Minibinder variants against a Rhodobacterales cyclase

A tryptophan on a beta strand is the landmark of this site on the target, a cyclase from Rhodobacterales. The starting design, a 91-residue minibinder, paired a short strand with that strand and laid two helices against the neighbouring sheet. Nothing here was made or assayed; every structure and binding effect is a prediction.

Target sequence: MQLLLQIDTPDYDGWKSTWDSGAEDRANSGLTQLQLWRAVDHGAAFALLEVHNPAHAKDWLAKETSFGGVTTATFLRTV

Starting binder: GDDDEAANPIFWFEGEIEAPDPGGIRAMVRDMAEQIRKQYDDRGIKMSKSRRKALIAAIVAIASFMYKELTGRPPSDDDLAEFRRLAAEAL

This is the structural model for those sequences.
Amino acid sequence: MQLLLQIDTPDYDGWKSTWDSGAEDRANSGLTQLQLWRAVDHGAAFALLEVHNPAHAKDWLAKETSFGGVTTATFLRTV
Amino acid sequence: GDDDEAANPIFWFEGEIEAPDPGGIRAMVRDMAEQIRKQYDDRGIKMSKSRRKALIAAIVAIASFMYKELTGRPPSDDDLAEFRRLAAEAL
Repeated sequence: MQLLLQIDTPDYDGWKSTWDSGAEDRANSGLTQLQLWRAVDHGAAFALLEVHNPAHAKDWLAKETSFGGVTTATFLRTV
Repeated sequence: GDDDEAANPIFWFEGEIEAPDPGGIRAMVRDMAEQIRKQYDDRGIKMSKSRRKALIAAIVAIASFMYKELTGRPPSDDDLAEFRRLAAEAL
């Protein structure tokens, strides 16, 4: 299972610094980063994460949506 | 080995995407897939079947999202199939 995030930020470099500092908190929630895309024309980033614990990931996502600039999150199942 | 200098997994990659209008989303999909394939090839990293499927699914989800952001409507089933085909061709 993967989690795809859209993060809207006017300051990608500032966001990226904070994002990278949170890697341990994501790992504690069963999330590991797979891919990061910067949307040049949209002031946004897209992060693809592997989900090792869906319940913990949902708890982490609730906090991140409130404080981390996440505007959209989509859980992906690969079949 | 799984906790040393690769504390940030070497399997993550960074890239840029551009979709100025709905007509550009097909090119965006192909460019995303080609960039990822190039990143794996340049580093000599094998892309597992499971990882390839996850990346195709992510590219299609991003394309669908960008399509909806630009048009206010989800892409058709034919559009989704085309996005998947384009991603799969390059990966």

Binder Ile17, Met32, Ile36 and Ile62 surrounded that tryptophan, target Trp37. Edited residues below always belong to the binder, and each variant was built on and compared with the best design so far.

Variant 1 was p.Glu14Asp + p.Ala19Leu. Glu14, on the binder's strand, formed a salt bridge with target Lys16 and lay against Leu36; Ala19 made a backbone hydrogen bond to target His42. Predicted affinity fell. Leu19 exchanged that bond for packing on His42, while Asp14, probably too short, lost the bridge and only grazed Leu36.

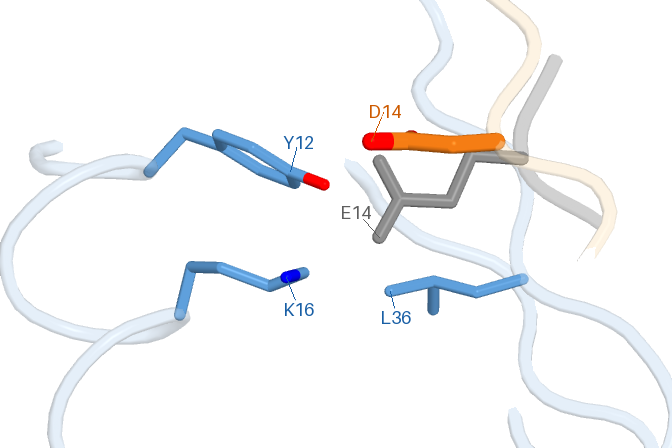
The p.Glu14Asp edit with Tyr12, Lys16 and Leu36, showing the old side chain in gray, the new one in orange and target residues in blue. These views use one predicted model apiece and draw its polar contacts as dashes; the text goes by what most predictions agree on, which may be fewer bonds.

Variant 2 combined p.Phe11Glu + p.Ile17Trp. Phe11 brushed target Leu34. Ile17 rested on target Trp37, Ala39 and Phe46, with backbone bonds to Arg38 and Val40. The pair lowered predicted affinity. Glu11 skimmed target Gln33, and Trp17 kept the backbone bonds but packed only on Trp37, suggesting a poor fit for the large ring.

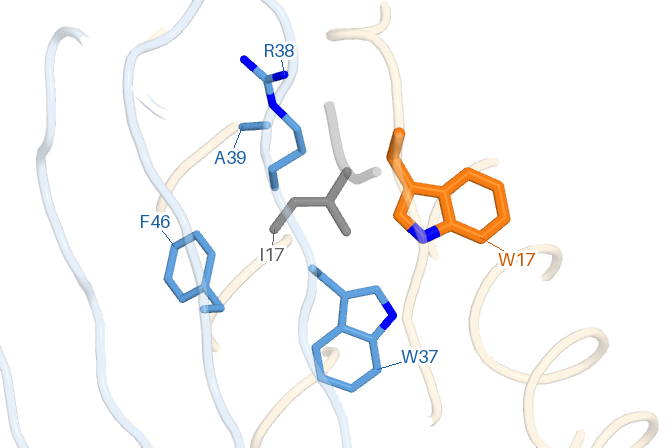
The p.Ile17Trp edit with target Trp37, Arg38, Ala39 and Phe46.

Variant 3, p.Ile17Asn + p.Ala57Gly, changed the same isoleucine and a helical alanine just touching target Leu76. Predicted affinity fell sharply, and no reliable binding arrangement emerged. A polar amide may suit the hydrophobic patch poorly, and glycine may have loosened the helix.

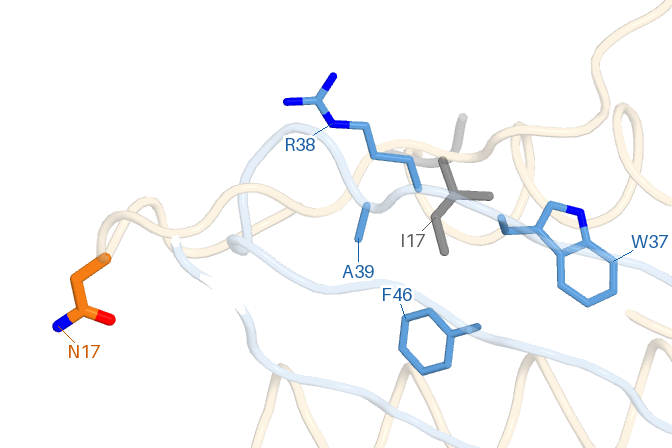
The p.Ile17Asn edit, overlaid on the earlier pose, with target Trp37, Ala39 and Phe46.

Variant 4 carried p.Glu16Trp + p.Arg51Gln. Glu16 lay against target Arg38 and Val40, and Arg51 grazed target Leu34. A steep fall in predicted affinity followed, with the binder's placement uncertain. Replacing an acid beside Arg38 with a bulky ring is one possible cause.

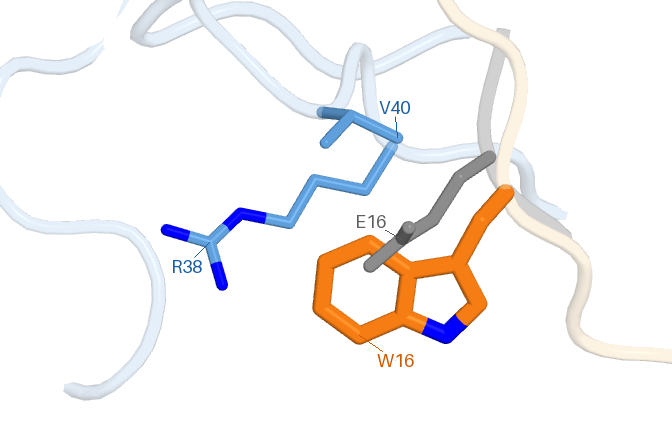
The p.Glu16Trp edit with target Arg38 and Val40.

Variant 5 was p.Ser50Arg + p.Ala54Ile, near the start of the binder's last helix. Ser50 had no lasting contact, and Ala54 sat against target Gln2. Predicted affinity rose, and both edits were kept. Arg50 formed a salt bridge with target Glu50, and Ile54 reached target Thr78 as well as Gln2. The longer side chains probably closed a gap, though their shares could not be separated.

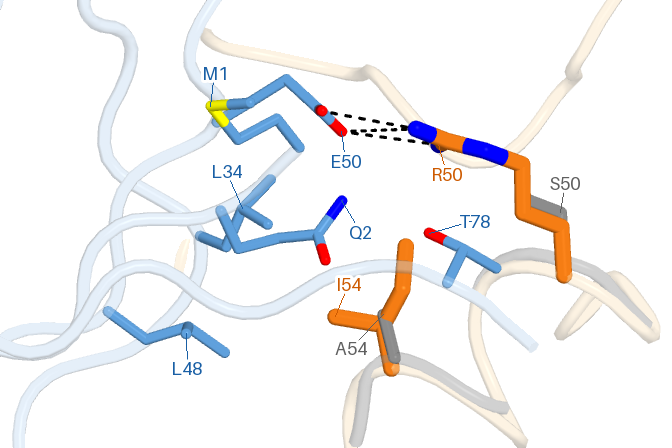
The p.Ser50Arg + p.Ala54Ile edits with target Gln2, Glu50 and Thr78.

Variant 6, p.Ile17Met + p.Ile62Leu, altered isoleucines that both touched target Trp37 and Phe46; Ile62 also met target Leu4. Predicted affinity dropped far below that of the best design so far, leaving no dependable pose. Both replacements were hydrophobic, so side-chain shape probably mattered at one or both positions.

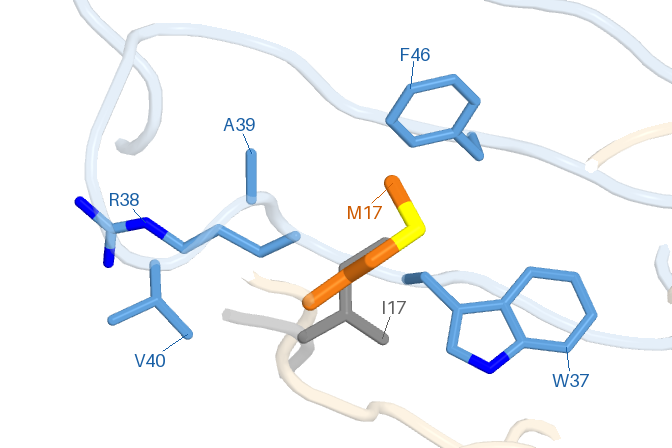
The p.Ile17Met edit with target Trp37, Ala39 and Phe46.

Variant 7 paired p.Phe13Trp + p.Lys53Arg. Phe13 bonded through its backbone to target Gln35 and Leu36, and Lys53 hydrogen-bonded to the backbone of target Val79. Predicted affinity fell. Trp13 packed on target Trp37 and Arg53 brushed Thr78, but the old bonds disappeared, apparently a poor exchange.

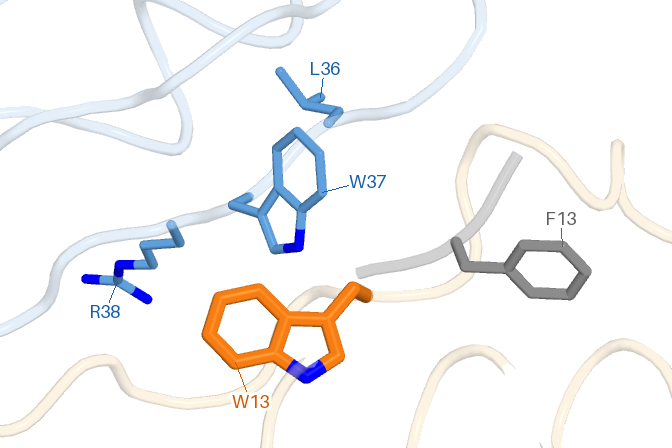
The p.Phe13Trp edit with target Leu36, Trp37 and Arg38, the old binder overlaid on the new pose.

Variant 8 introduced p.Arg50Tyr + p.Phe65Arg. Arg50 bridged to target Glu50, while Phe65, farther along the helix, covered target Phe46 and Thr72. Predicted affinity held steady, and neither edit was adopted. Tyr50 hydrogen-bonded to target Gln2 and Glu50 and packed on Thr78; Arg65 stayed on Phe46 and bonded to target Gln6. The new contacts seemed to balance those lost.

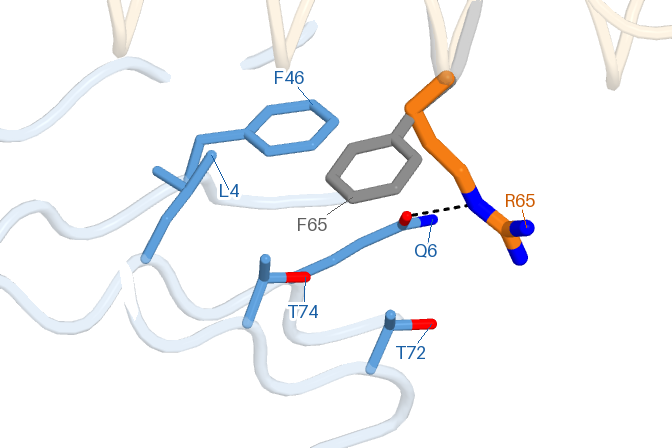
The p.Phe65Arg edit with target Gln6, Phe46 and Thr72.

Variant 9 was p.Arg50Ser + p.Ala61Ile, changing the partner of target Glu50 and an alanine that only just reached target Leu4. Predicted affinity rose, making this the best design so far. Ser50 gave up the bridge, but Ile61 packed against Leu4. Elsewhere, binder Glu16 gained a salt bridge with target Arg38, and binder Phe13 a backbone bond with Leu34. Better hydrophobic filling at position 61 plausibly contributed.

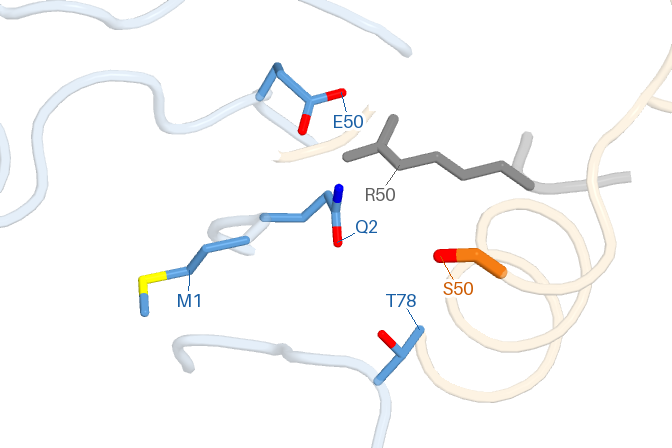
The p.Arg50Ser edit with target Gln2, Glu50 and Thr78.

Variant 10 combined p.Glu5Thr + p.Leu55Ala. Glu5 had no regular target contact, and Leu55 lightly touched target Gln35 and Leu48. Predicted affinity went down. Neither new residue engaged the target, and binder Gln39 lost its hydrogen bond to Gln35. The leucine may have supported nearby packing, but the contacts left the cause unclear.

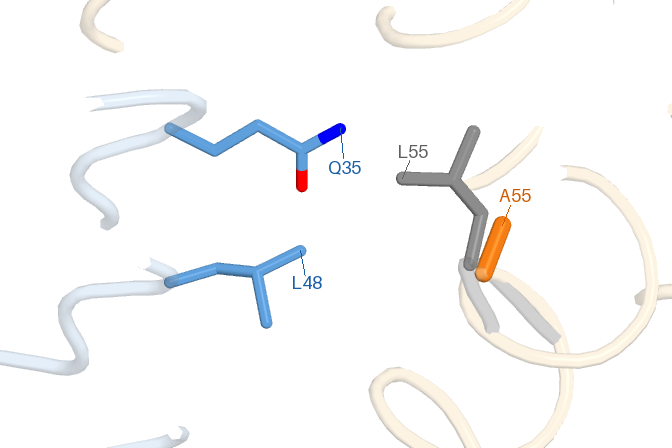
The p.Leu55Ala edit with target Gln35 and Leu48.

Variant 11 carried p.Asp2Thr + p.Glu14Trp. Asp2 made no persistent contact. Glu14 bridged to target Lys16 and lay on Leu36, close to the like charge of target Asp20. The result was a fall in predicted affinity. Thr2 stayed clear of the target, and Trp14 kept only the Leu36 packing, perhaps an awkward ring for such charged surroundings.

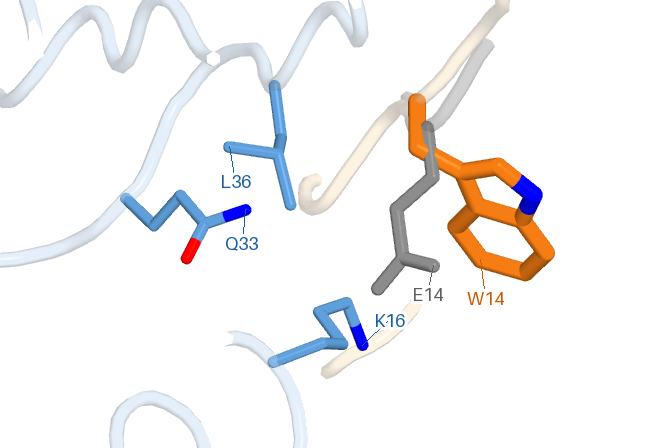
The p.Glu14Trp edit with target Lys16, Gln33 and Leu36.

Variant 12 was p.Ala6Lys + p.Ile61Leu. Ala6 skimmed target His52, and Ile61 rested on target Leu4. Predicted affinity was essentially unchanged, so the edits were set aside. Lys6 found no stable partner, while Leu61 packed on Leu4 and target Thr74. Either branched hydrophobic side chain seemed to serve.

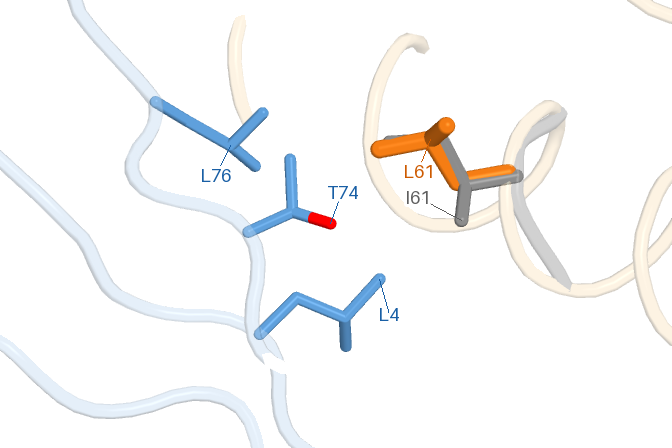
The p.Ile61Leu edit with target Leu4, Thr74 and Leu76.

Variant 13, p.Glu14Tyr + p.Ile54His, replaced the partner of target Lys16 and an isoleucine by then touching target Gln2, Leu76, Arg77 and Thr78. Predicted affinity fell heavily, and the binder could not be placed with confidence. Another aromatic at position 14, or a polar ring in the packed position 54, could have been responsible.

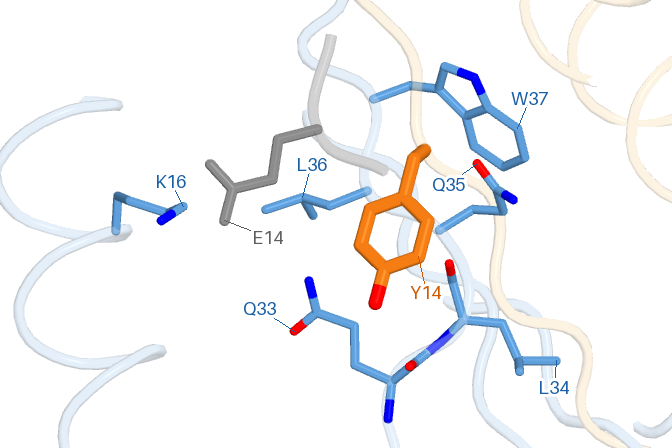
The p.Glu14Tyr edit, overlaid on the earlier pose, with target Lys16, Gln33 and Leu36.

Variant 14 paired p.Phe11Ala + p.Phe65Arg. Phe11 grazed target Leu34, and Phe65 lay on target Gln6 and Phe46. Predicted affinity rose, and both edits went forward. Ala11 still grazed Leu34; Arg65 packed on target Thr72 and hydrogen-bonded to Thr74, and binder Glu69 gained a bond to target His42. Arginine may suit this partly polar surface, but it brought no net gain in variant 8, so context or the partner edit probably mattered.

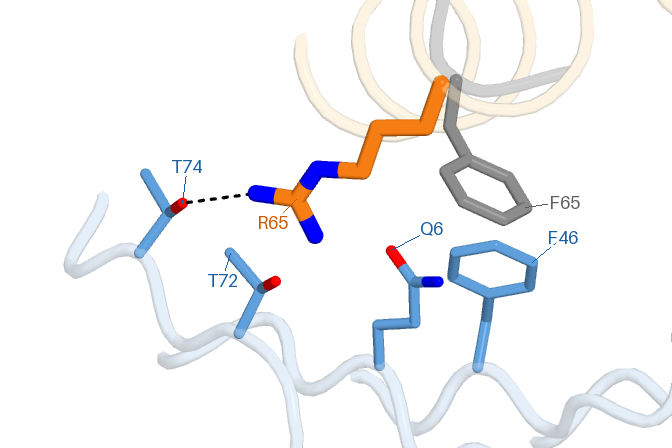
The p.Phe65Arg edit with target Gln6, Phe46, Thr72 and Thr74.

Variant 15 introduced p.Phe13Tyr + p.Ile17Val. Phe13 now packed on target Gln35 and Trp37, and Ile17 on Trp37 and Ala39. Together they lowered predicted affinity. The backbone pairing survived, but Tyr13 lost its packing and the shorter Val17 packed only on Ala39. Reduced contact with Trp37 from these positions was a likely cause.

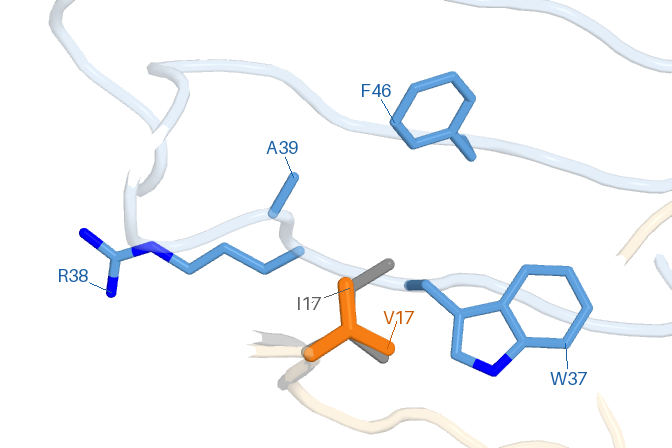
The p.Ile17Val edit with target Trp37, Ala39 and Phe46.

Variant 16 was p.Ser50Arg + p.Glu69Arg. Ser50 brushed target Thr78, while Glu69 packed on and hydrogen-bonded to target His42. Predicted affinity rose, and this became the best design so far. Arg50 restored the bridge to target Glu50 and packed on Thr78. Arg69 kept the His42 contacts and added a bridge to target Asp41. Matching acids at both ends of the helix probably helped, although binder Glu16 lost its bridge to target Arg38.

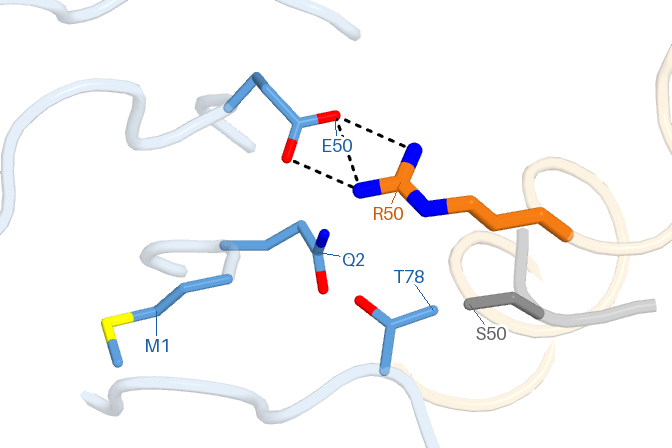
The p.Ser50Arg edit with target Gln2, Glu50 and Thr78.

Variant 17 combined p.Glu14Gln + p.Glu18Gln. Glu14 lay on target Leu36 near Lys16 and Asp20, and Glu18 against target Val40 and Asp41. Predicted affinity stayed level, and the glutamates were retained. Both glutamines kept the packing. Losing the Lys16 bridge may have been offset by relieving repulsion from the target's aspartates, suggesting that size mattered more than charge at position 14.

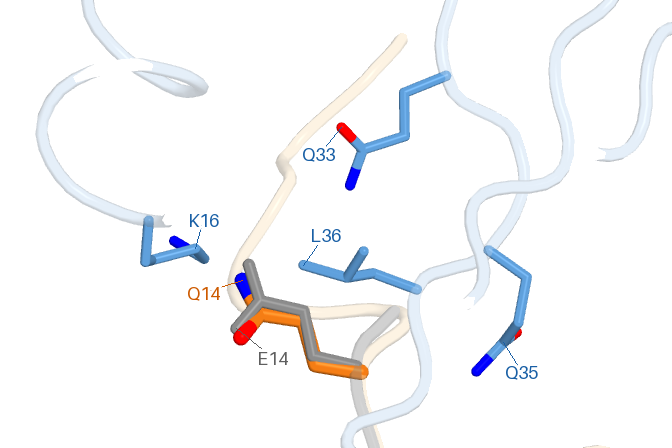
The p.Glu14Gln edit with target Lys16, Gln35 and Leu36.

Variant 18 carried p.Leu55Ile + p.Ile61Asp. Leu55 just touched target Leu48, and Ile61 packed on target Leu4 and Leu76. Predicted affinity fell steeply. Ile55 had no steady contact, and Asp61 lost Leu76 while remaining against Leu4. Placing a charge on this hydrophobic surface was probably costly.

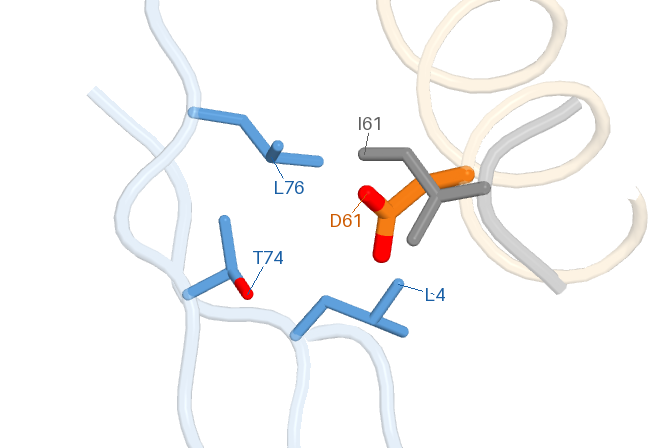
The p.Ile61Asp edit with target Leu4, Thr74 and Leu76.

The best design overall was variant 16, carrying p.Phe11Ala + p.Ser50Arg + p.Ala54Ile + p.Ala61Ile + p.Phe65Arg + p.Glu69Arg. Its predicted affinity was far above the starting design's, and its interface was modelled with confidence.

Final binder: GDDDEAANPIAWFEGEIEAPDPGGIRAMVRDMAEQIRKQYDDRGIKMSKRRRKILIAAIVIIASRMYKRLTGRPPSDDDLAEFRRLAAEAL

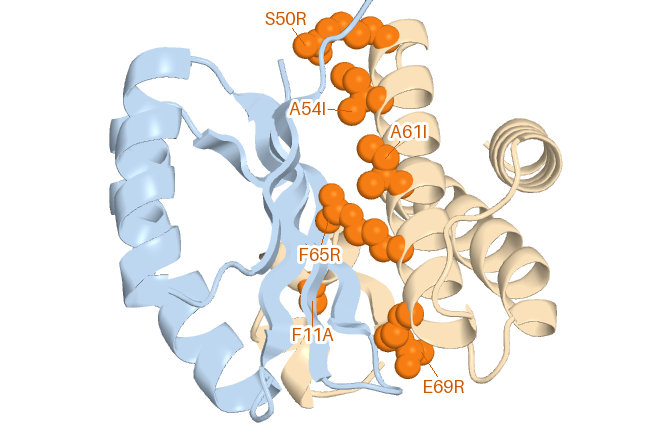
The whole final complex, with the target pale blue, the binder pale orange and side chains that differ from the start as orange spheres.

Because edits came in pairs, single-position preferences remain inferences. The predictions favored a binder whose residues 13 to 17 paired by backbone with target Leu36, Arg38 and Val40, with Ile17 and Ile62 packed on target Trp37 and Phe46. Every variant that replaced Ile17 lost predicted affinity. They also favored phenylalanine at position 13, glutamate or glutamine at 14, isoleucine at 54 against target Gln2 and Thr78, and isoleucine or leucine at 61 over target Leu4.

Around that core, the predictions favored long, basic side chains: binder Arg65 by target Thr72 and Thr74, Arg69 by target Asp41 and His42, and Arg50 by target Glu50, though that last bridge appeared dispensable. They argued against aspartate at positions 14 and 61, aromatic replacements along the binder's strand, histidine at 54, and changes to Leu55.